The target is a desulfoferrodoxin homolog.

Target sequence: MTEVMQVYKCMVCGNIVEVVHAGRGQLVCCGQPMKLMEVKTTDEGKEKHVPVIEREGNKVYVKVGSVAHPMEEQHYIEWIEVIDDGCVHRKQLKPGDEPKAEFTVMSDRVSARAYCNIHGLWQSG

Starting antibody Fv (heavy chain H: and light chain L:, each numbered sequentially; unprefixed residues are the target's): VH: EVQLVESGGGLVQPGGSLRLSCAASGFTFEKNVIHWVRQAPGKGLEWVAYIVPNINLISYADSVKGRFTISADTSKNTAYLQMNSLRAEDTAVYYCARGSGENQLSFAYWGQGTLVTVSS VL: DIQMTQSPSSLSASVGDRVTITCRASQSIDNNLAWYQQKPGKAPKLLIYSASTLQSGVPSRFSGSRSGTDFTLTISSLQPEDFATYYCQQYENTPLTFGQGTKVEIK

Structure prediction before any mutation:
Amino acid sequence: MTEVMQVYKCMVCGNIVEVVHAGRGQLVCCGQPMKLMEVKTTDEGKEKHVPVIEREGNKVYVKVGSVAHPMEEQHYIEWIEVIDDGCVHRKQLKPGDEPKAEFTVMSDRVSARAYCNIHGLWQSG
Amino acid sequence: EVQLVESGGGLVQPGGSLRLSCAASGFTFEKNVIHWVRQAPGKGLEWVAYIVPNINLISYADSVKGRFTISADTSKNTAYLQMNSLRAEDTAVYYCARGSGENQLSFAYWGQGTLVTVSS
Amino acid sequence: DIQMTQSPSSLSASVGDRVTITCRASQSIDNNLAWYQQKPGKAPKLLIYSASTLQSGVPSRFSGSRSGTDFTLTISSLQPEDFATYYCQQYENTPLTFGQGTKVEIK
Repeated sequence: MTEVMQVYKCMVCGNIVEVVHAGRGQLVCCGQPMKLMEVKTTDEGKEKHVPVIEREGNKVYVKVGSVAHPMEEQHYIEWIEVIDDGCVHRKQLKPGDEPKAEFTVMSDRVSARAYCNIHGLWQSG
Repeated sequence: EVQLVESGGGLVQPGGSLRLSCAASGFTFEKNVIHWVRQAPGKGLEWVAYIVPNINLISYADSVKGRFTISADTSKNTAYLQMNSLRAEDTAVYYCARGSGENQLSFAYWGQGTLVTVSS
Repeated sequence: DIQMTQSPSSLSASVGDRVTITCRASQSIDNNLAWYQQKPGKAPKLLIYSASTLQSGVPSRFSGSRSGTDFTLTISSLQPEDFATYYCQQYENTPLTFGQGTKVEIK
């Protein structure tokens, strides 16, 4: 059984999916269950991974993290997303980009997630 | 019943070539990762390569890159290891192995192995 | 590449002894570790995957555990059929790599 916003990765081929509609079945890729990427908040490495949100009106600035994460070919933040009530804003990043993003949001409360290709999925409070 | 049967081992001179076969039965061949793992006489285990047949996803150990080619023929439920430019350090028993529906990158099923000897 | 450092390289034990074998990964591998038993002239046999999950048909005297990058295989009461060489294997990343093995011999 899946839940909306869960991120799953195939540990054989590297496919990553995000659940937009939850179902009762199990996600399978390359002949085995896909791995649920558990959300991290307080784990070791949090200073470089937990997204930091700064807001000015309807603008949200996200950086990853309080200490800038490396953006190298073999170790980088793949995307940053902001959850804004029923909307998901996502910026895909590449090695060499700065580990930050800016979004225009509609709701008063937002949360952010960032995905590191080595250290997985991280979320703000 | 899952079975993996290796064949094609033998004696070959350095610089020579050999093709190993892994005949599979008792499972859906194209949906499972197939591995080659080798063991030099009196030594430990070394992973060589894998193939995911239905998407042709392949990975090699550094020690064999550029010299060995893994392939699969799904119509025959058979994986192959083409070994070129063989060296004395390639002497080993070569096992064909498969994962499980729980984990495709550990080795739940093994063949009996086929010996490759690279010697002048 | 992830190196697996296995210890000891050999040990002698008597039937009924508690035996522990350790592997250390050179970097985090989460729980992506398997243990194998190999007897002379035979293919290896999977004992444990995911660090602590027993493979079907493996006796309950075998167990696995993890502390950070340190992994332990325990045989709670050694039996005559347990004299073999044991290997750990990581599957976090390719190349898939094994420890160098631990030979368990009868005292």

All structures and binding effects described here were computed, and none was measured.

## Round 1: H:N103Y

H:N103, in CDR-H3, only grazed target Q32. With tyrosine in its place, the variant ranked far lower than the starting design and could not be placed confidently on the target. The loop may lack room for an aromatic ring here. The starting sequence remained the working design.

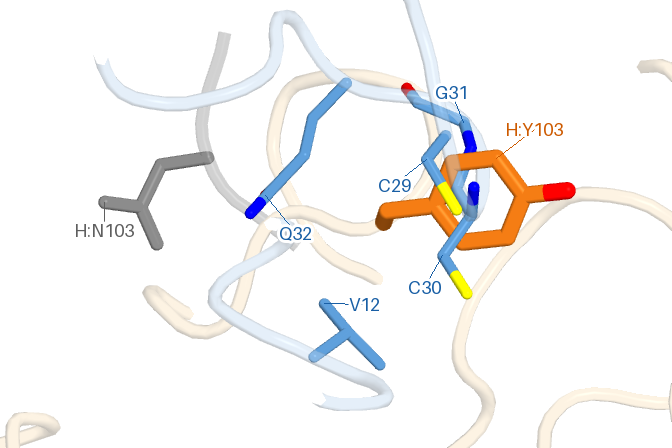
H:N103Y overlaid on the starting pose near target C30, G31 and Q32, with the old side chain gray, the new one orange and target residues blue. Only one of the repeated predictions is pictured each time, with dashes for its possible hydrogen bonds; the text goes by what most predictions agree on, which may be fewer bonds.

## Round 2: H:V52Y/L:E92W

H:V52 in CDR-H2 brushed V12, while L:E92 in CDR-L3 had no consistent contact. Predicted affinity rose, and the pair entered the working design.

H:Y52 packed against V12 and C30. L:W92 lay against M11 and M37 and hydrogen-bonded to the I118 backbone. Elsewhere, H:V33 reached V12, H:Y50 bonded to the V12 backbone and H:L105 reached M11, although H:Q104 stopped packing on G31. Both rings plausibly covered nonpolar surface that the old residues had left open, but this round could not divide the credit.

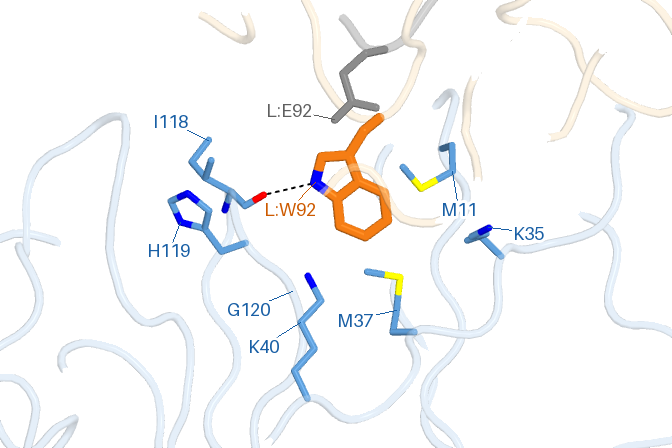
L:E92W with target M11, M37 and I118.

## Round 3: H:V33M

H:V33, in CDR-H1, rested against V12. Methionine there was predicted to be deleterious and was not kept.

H:M33 still touched V12, and L:N32 gained packing on K35. However, the H:Y50 hydrogen bond disappeared, as did the contacts of H:L57 with C13 and H:L105 with V12. The longer side chain probably unsettled its neighbors around V12.

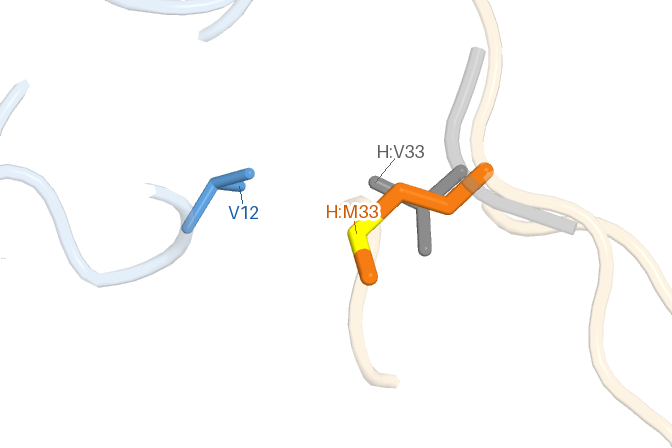
H:V33M beside target V12.

## Round 4: H:E102F/L:W92L

H:E102 in CDR-H3 lightly touched Q32 and P33, and L:W92 spanned M11, M37 and the I118 backbone. The double change ranked far below the working design and was dropped.

No reliable pose emerged. Leucine is hydrophobic, but it has neither tryptophan's broad face nor its ring NH. That could explain the result, though the new phenylalanine may also have contributed.

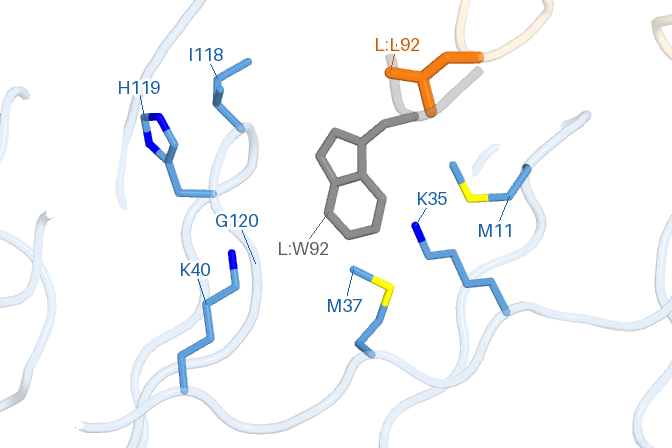
L:W92L with target M11, M37 and I118.

## Round 5: H:S100N/L:W92V

This round replaced H:S100, a CDR-H3 residue at the edge of G31, along with the tryptophan lying on M11 and M37. Predicted affinity fell sharply, so neither change was kept.

The complex was again too uncertain to read. Valine would cover even less of the methionines than leucine, although the asparagine's share of the loss could not be separated.

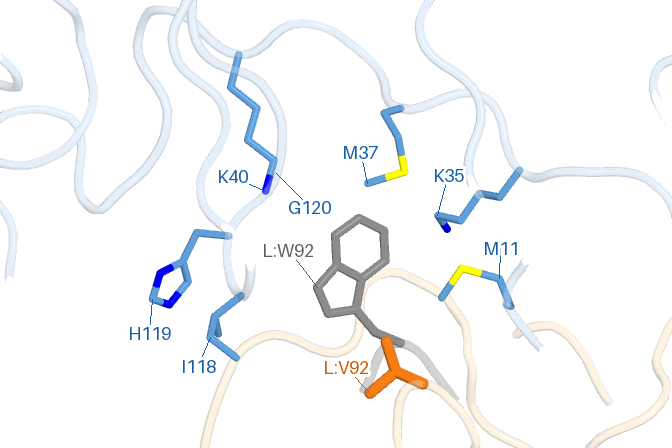
L:W92V with target M11, M37 and I118.

## Round 6: L:D30G

L:D30 in CDR-L1 packed against K35 and formed a salt bridge with it, while sitting near the like-charged E38. Glycine was expected to reduce affinity greatly, and the aspartate stayed.

The variant had no dependable binding pose. The K35 pairing was probably worth more than any relief from repulsion by E38, and glycine may also have loosened the loop.

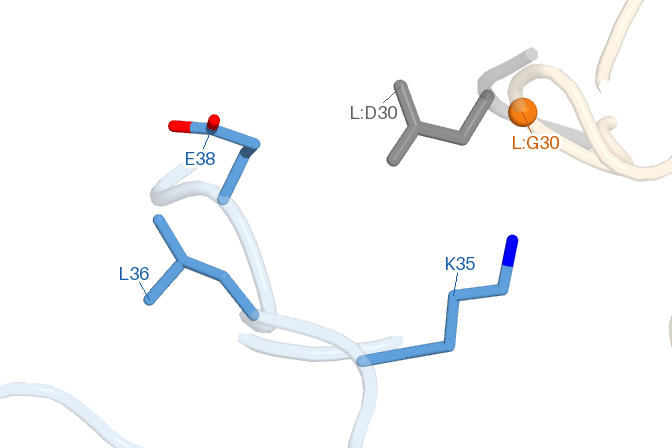
L:D30G near target K35, L36 and E38.

## Round 7: H:Y52Q/H:L105Y

H:Y52 lay on V12 and C30, and H:L105 in CDR-H3 lay on M11 and V12. Together, the replacements ranked much lower and were discarded.

No convincing complex was modelled. Glutamine put a polar amide where a ring had covered nonpolar surface, and tyrosine may have been too bulky for the leucine's space. Either could have been responsible.

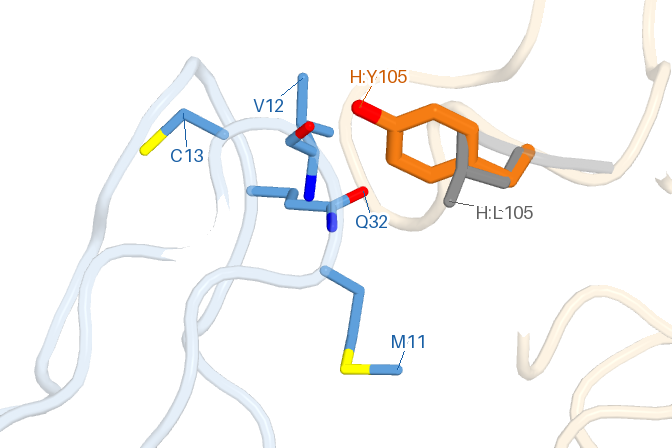
H:L105Y overlaid on the working design's pose, with target M11, V12, C13 and Q32.

## Round 8: H:V33L/L:N32D

H:V33 packed on V12, and L:N32 in CDR-L1 hydrogen-bonded to K35. The combination was predicted to be neutral, leaving the working design unchanged.

H:L33 kept the V12 contact, L:D32 packed and formed a salt bridge with K35, and L:W92 also reached that lysine. In exchange, L:N31 lost its hydrogen bond to K35, and H:L105 left V12, as it had with H:M33. Since L:D30 already paired with K35, another acid may have mostly traded one interaction for another.

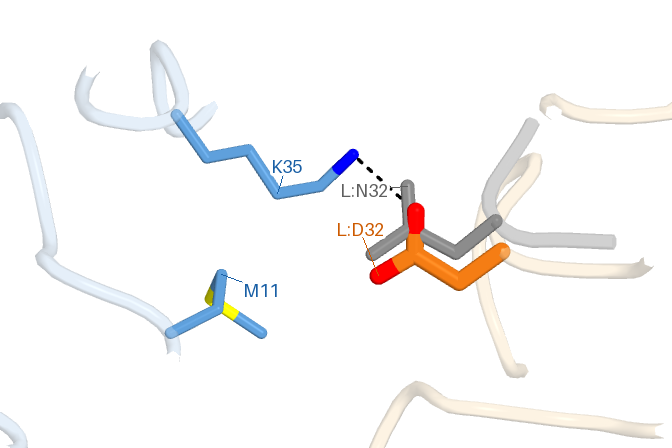
L:N32D with target M11 and K35.

## Round 9: H:N103F/H:Q104E

H:N103 skimmed Q32. Its neighbor H:Q104 packed on V12 and Q32 and made a backbone hydrogen bond with Q32. A steep fall in predicted affinity followed, and the pair was set aside.

The pose became uncertain, as it had with tyrosine at H:103, so an aromatic ring there was a reasonable suspect. Glutamate also introduced a charge where the glutamine's partners were all uncharged.

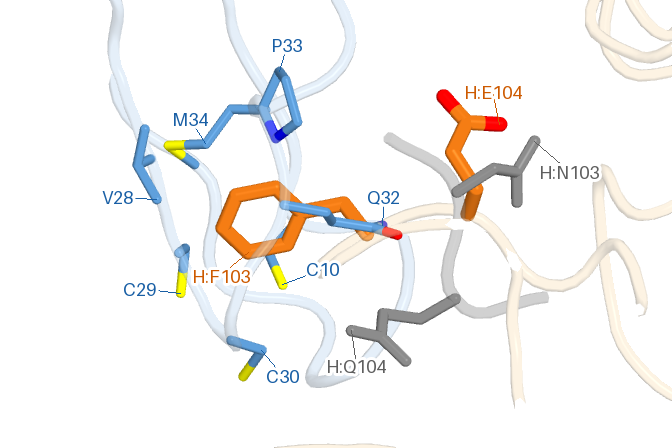
H:N103F/H:Q104E overlaid on the working design's pose, with target C29, C30, Q32 and P33.

## Round 10: L:T94F

L:T94, in CDR-L3, made no lasting contact with the target. The phenylalanine variant ranked higher and became the working design.

L:F94 only brushed M11 and V12, while H:Y50 gained packing on V12. The ring may have helped by supporting its neighbors around this hydrophobic patch, since its own light contacts hardly explained the gain.

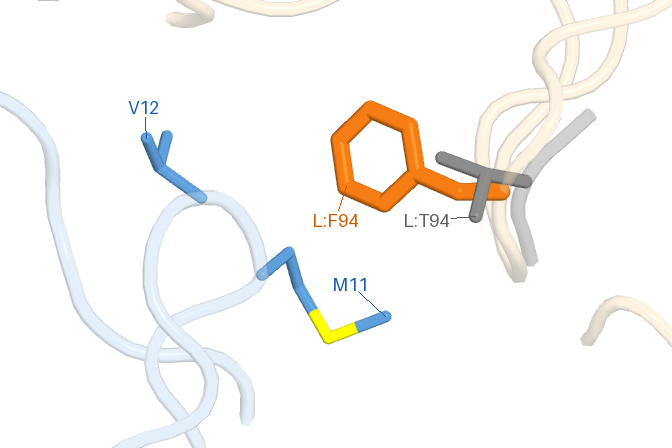
L:T94F near target M11 and V12.

## Round 11: H:Y50F/L:S28D

H:Y50 in CDR-H2 packed on V12 and hydrogen-bonded to its backbone. L:S28 in CDR-L1 barely reached K40. Predicted affinity stayed about level, and the pair was not adopted.

H:F50 kept the packing without the hydrogen bond, and L:N93 gained contact with I118. L:D28 formed a salt bridge with K40 but also came close to D43, so attraction and repulsion may have offset each other.

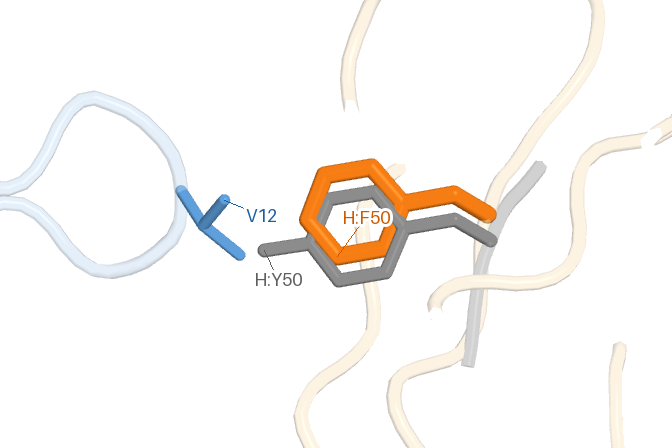
H:Y50F beside target V12.

## Round 12: H:Y50F/L:Q27I

H:Y50, with its packing and hydrogen bond at V12, was again changed to phenylalanine. Its partner this time was a change at L:Q27 in CDR-L1, which had bonded to the I118 backbone and packed on the target's H119. This pairing was expected to enhance affinity, and both changes joined the working design.

H:F50 and L:I27 kept their packing on V12 and H119 respectively, and each gave up a hydrogen bond. Nonpolar side chains may have been cheaper to bury at these sites. The contrast with round 11 pointed toward the isoleucine, but neither change was tested alone.

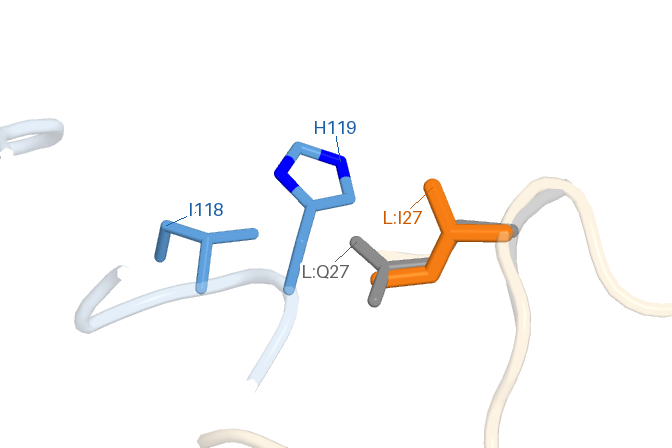
L:Q27I with target I118 and H119.

## Round 13: H:L105P

H:L105 sat against both M11 and V12. Proline was predicted to be strongly deleterious, and leucine was retained.

The variant yielded no trustworthy pose. Proline has a shorter reach, lacks a backbone NH and restricts loop geometry, so it could have both removed packing and distorted CDR-H3.

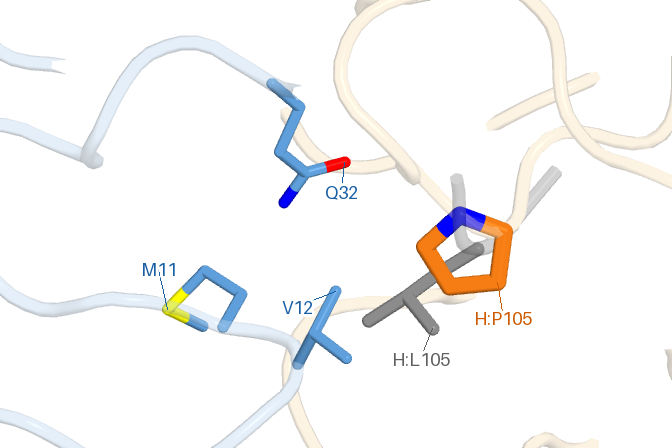
H:L105P overlaid on the working design's pose, with target M11, V12 and Q32.

## Round 14: L:W92E

L:W92, still packed on M11 and M37 and bonded to the I118 backbone, was returned to the original glutamate. The reversion ranked far lower and was rejected.

L:E92 formed a salt bridge with K35 but replaced none of the tryptophan's contacts. L:I27 also left H119, and the hydrogen bonds from L:N31 to K35 and from L:N93 to the I118 backbone vanished. This single change isolated the value of the tryptophan, which seemed to hold the surrounding light-chain contacts in place.

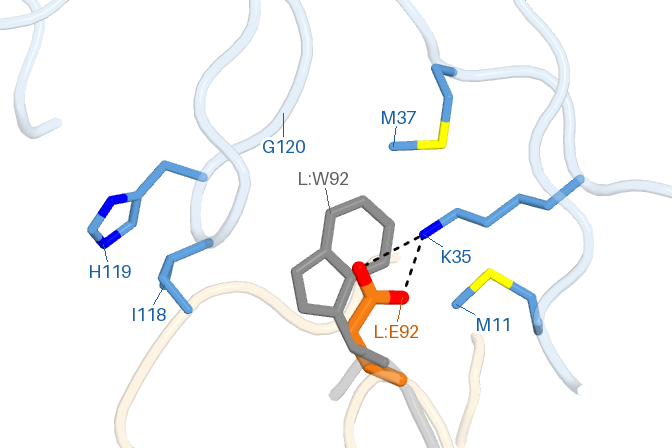
L:W92E with target M11, K35, M37 and I118.

## Round 15: H:Y52A/L:N31G

H:Y52 now packed on C30, and L:N31 in CDR-L1 hydrogen-bonded to K35. Trimming both caused a large drop in predicted affinity, so the working design stood.

H:A52 had no steady contact, L:G31 barely reached K35, and the L:D30 salt bridge was lost as well. Both sides of the interface probably suffered, in unknown proportions.

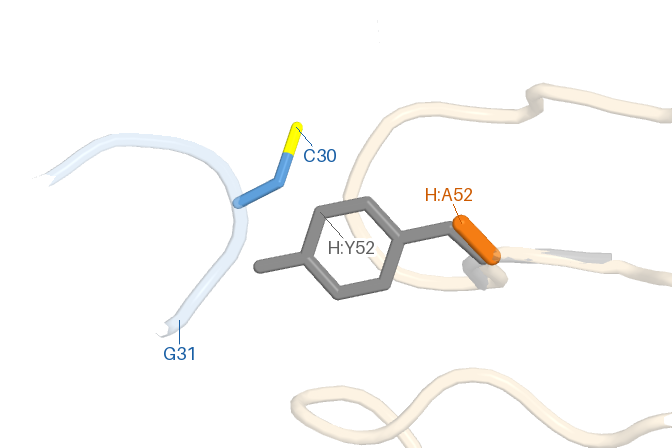
H:Y52A near target C30 and G31.

## The resulting design

The best design came from round 12 and carried H:Y50F/H:V52Y/L:Q27I/L:E92W/L:T94F. It ranked far higher than the start, and its interface was modelled with confidence.

Final sequence: VH: EVQLVESGGGLVQPGGSLRLSCAASGFTFEKNVIHWVRQAPGKGLEWVAFIYPNINLISYADSVKGRFTISADTSKNTAYLQMNSLRAEDTAVYYCARGSGENQLSFAYWGQGTLVTVSS VL: DIQMTQSPSSLSASVGDRVTITCRASISIDNNLAWYQQKPGKAPKLLIYSASTLQSGVPSRFSGSRSGTDFTLTISSLQPEDFATYYCQQYWNFPLTFGQGTKVEIK

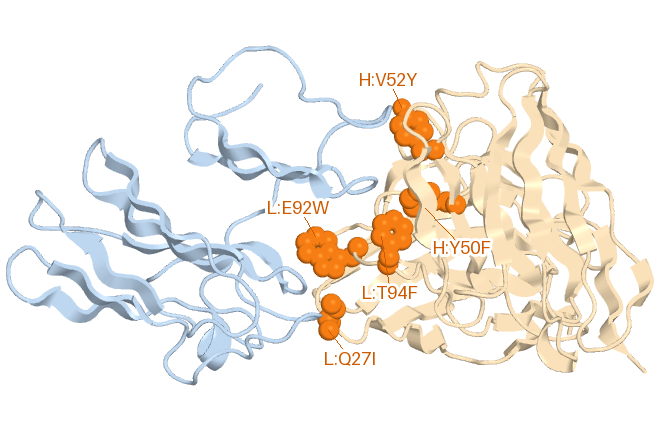
The whole final complex, with the target pale blue, the binder pale orange and side chains that differ from the start as orange spheres.

The predictions favored hydrophobic coverage of the target's M11, V12 and M37. Tryptophan at L:92 had the clearest support, covering both methionines while bonding to the I118 backbone. Around V12, C13 and C30, the preferred set was a compact H:V33, aromatic rings at H:50 and H:52, and leucines at H:57 and H:105. Phenylalanine at L:94 helped at the margin of this patch, and L:I27 supplied a nonpolar contact with H119.

The favored polar contacts were acidic L:D30 and amide L:N31 at K35, H:Q104 at G31 and Q32, and L:N93 at the I118 backbone. Variants with extra salt bridges to K35 or K40 brought no predicted gain.

The predictions argued against smaller or acidic residues at L:92, glycine at L:30, aromatics at H:103, methionine at H:33 and proline at H:105. Replacing H:Y52 with a small or polar residue also looked unfavorable, though this was seen only alongside other changes.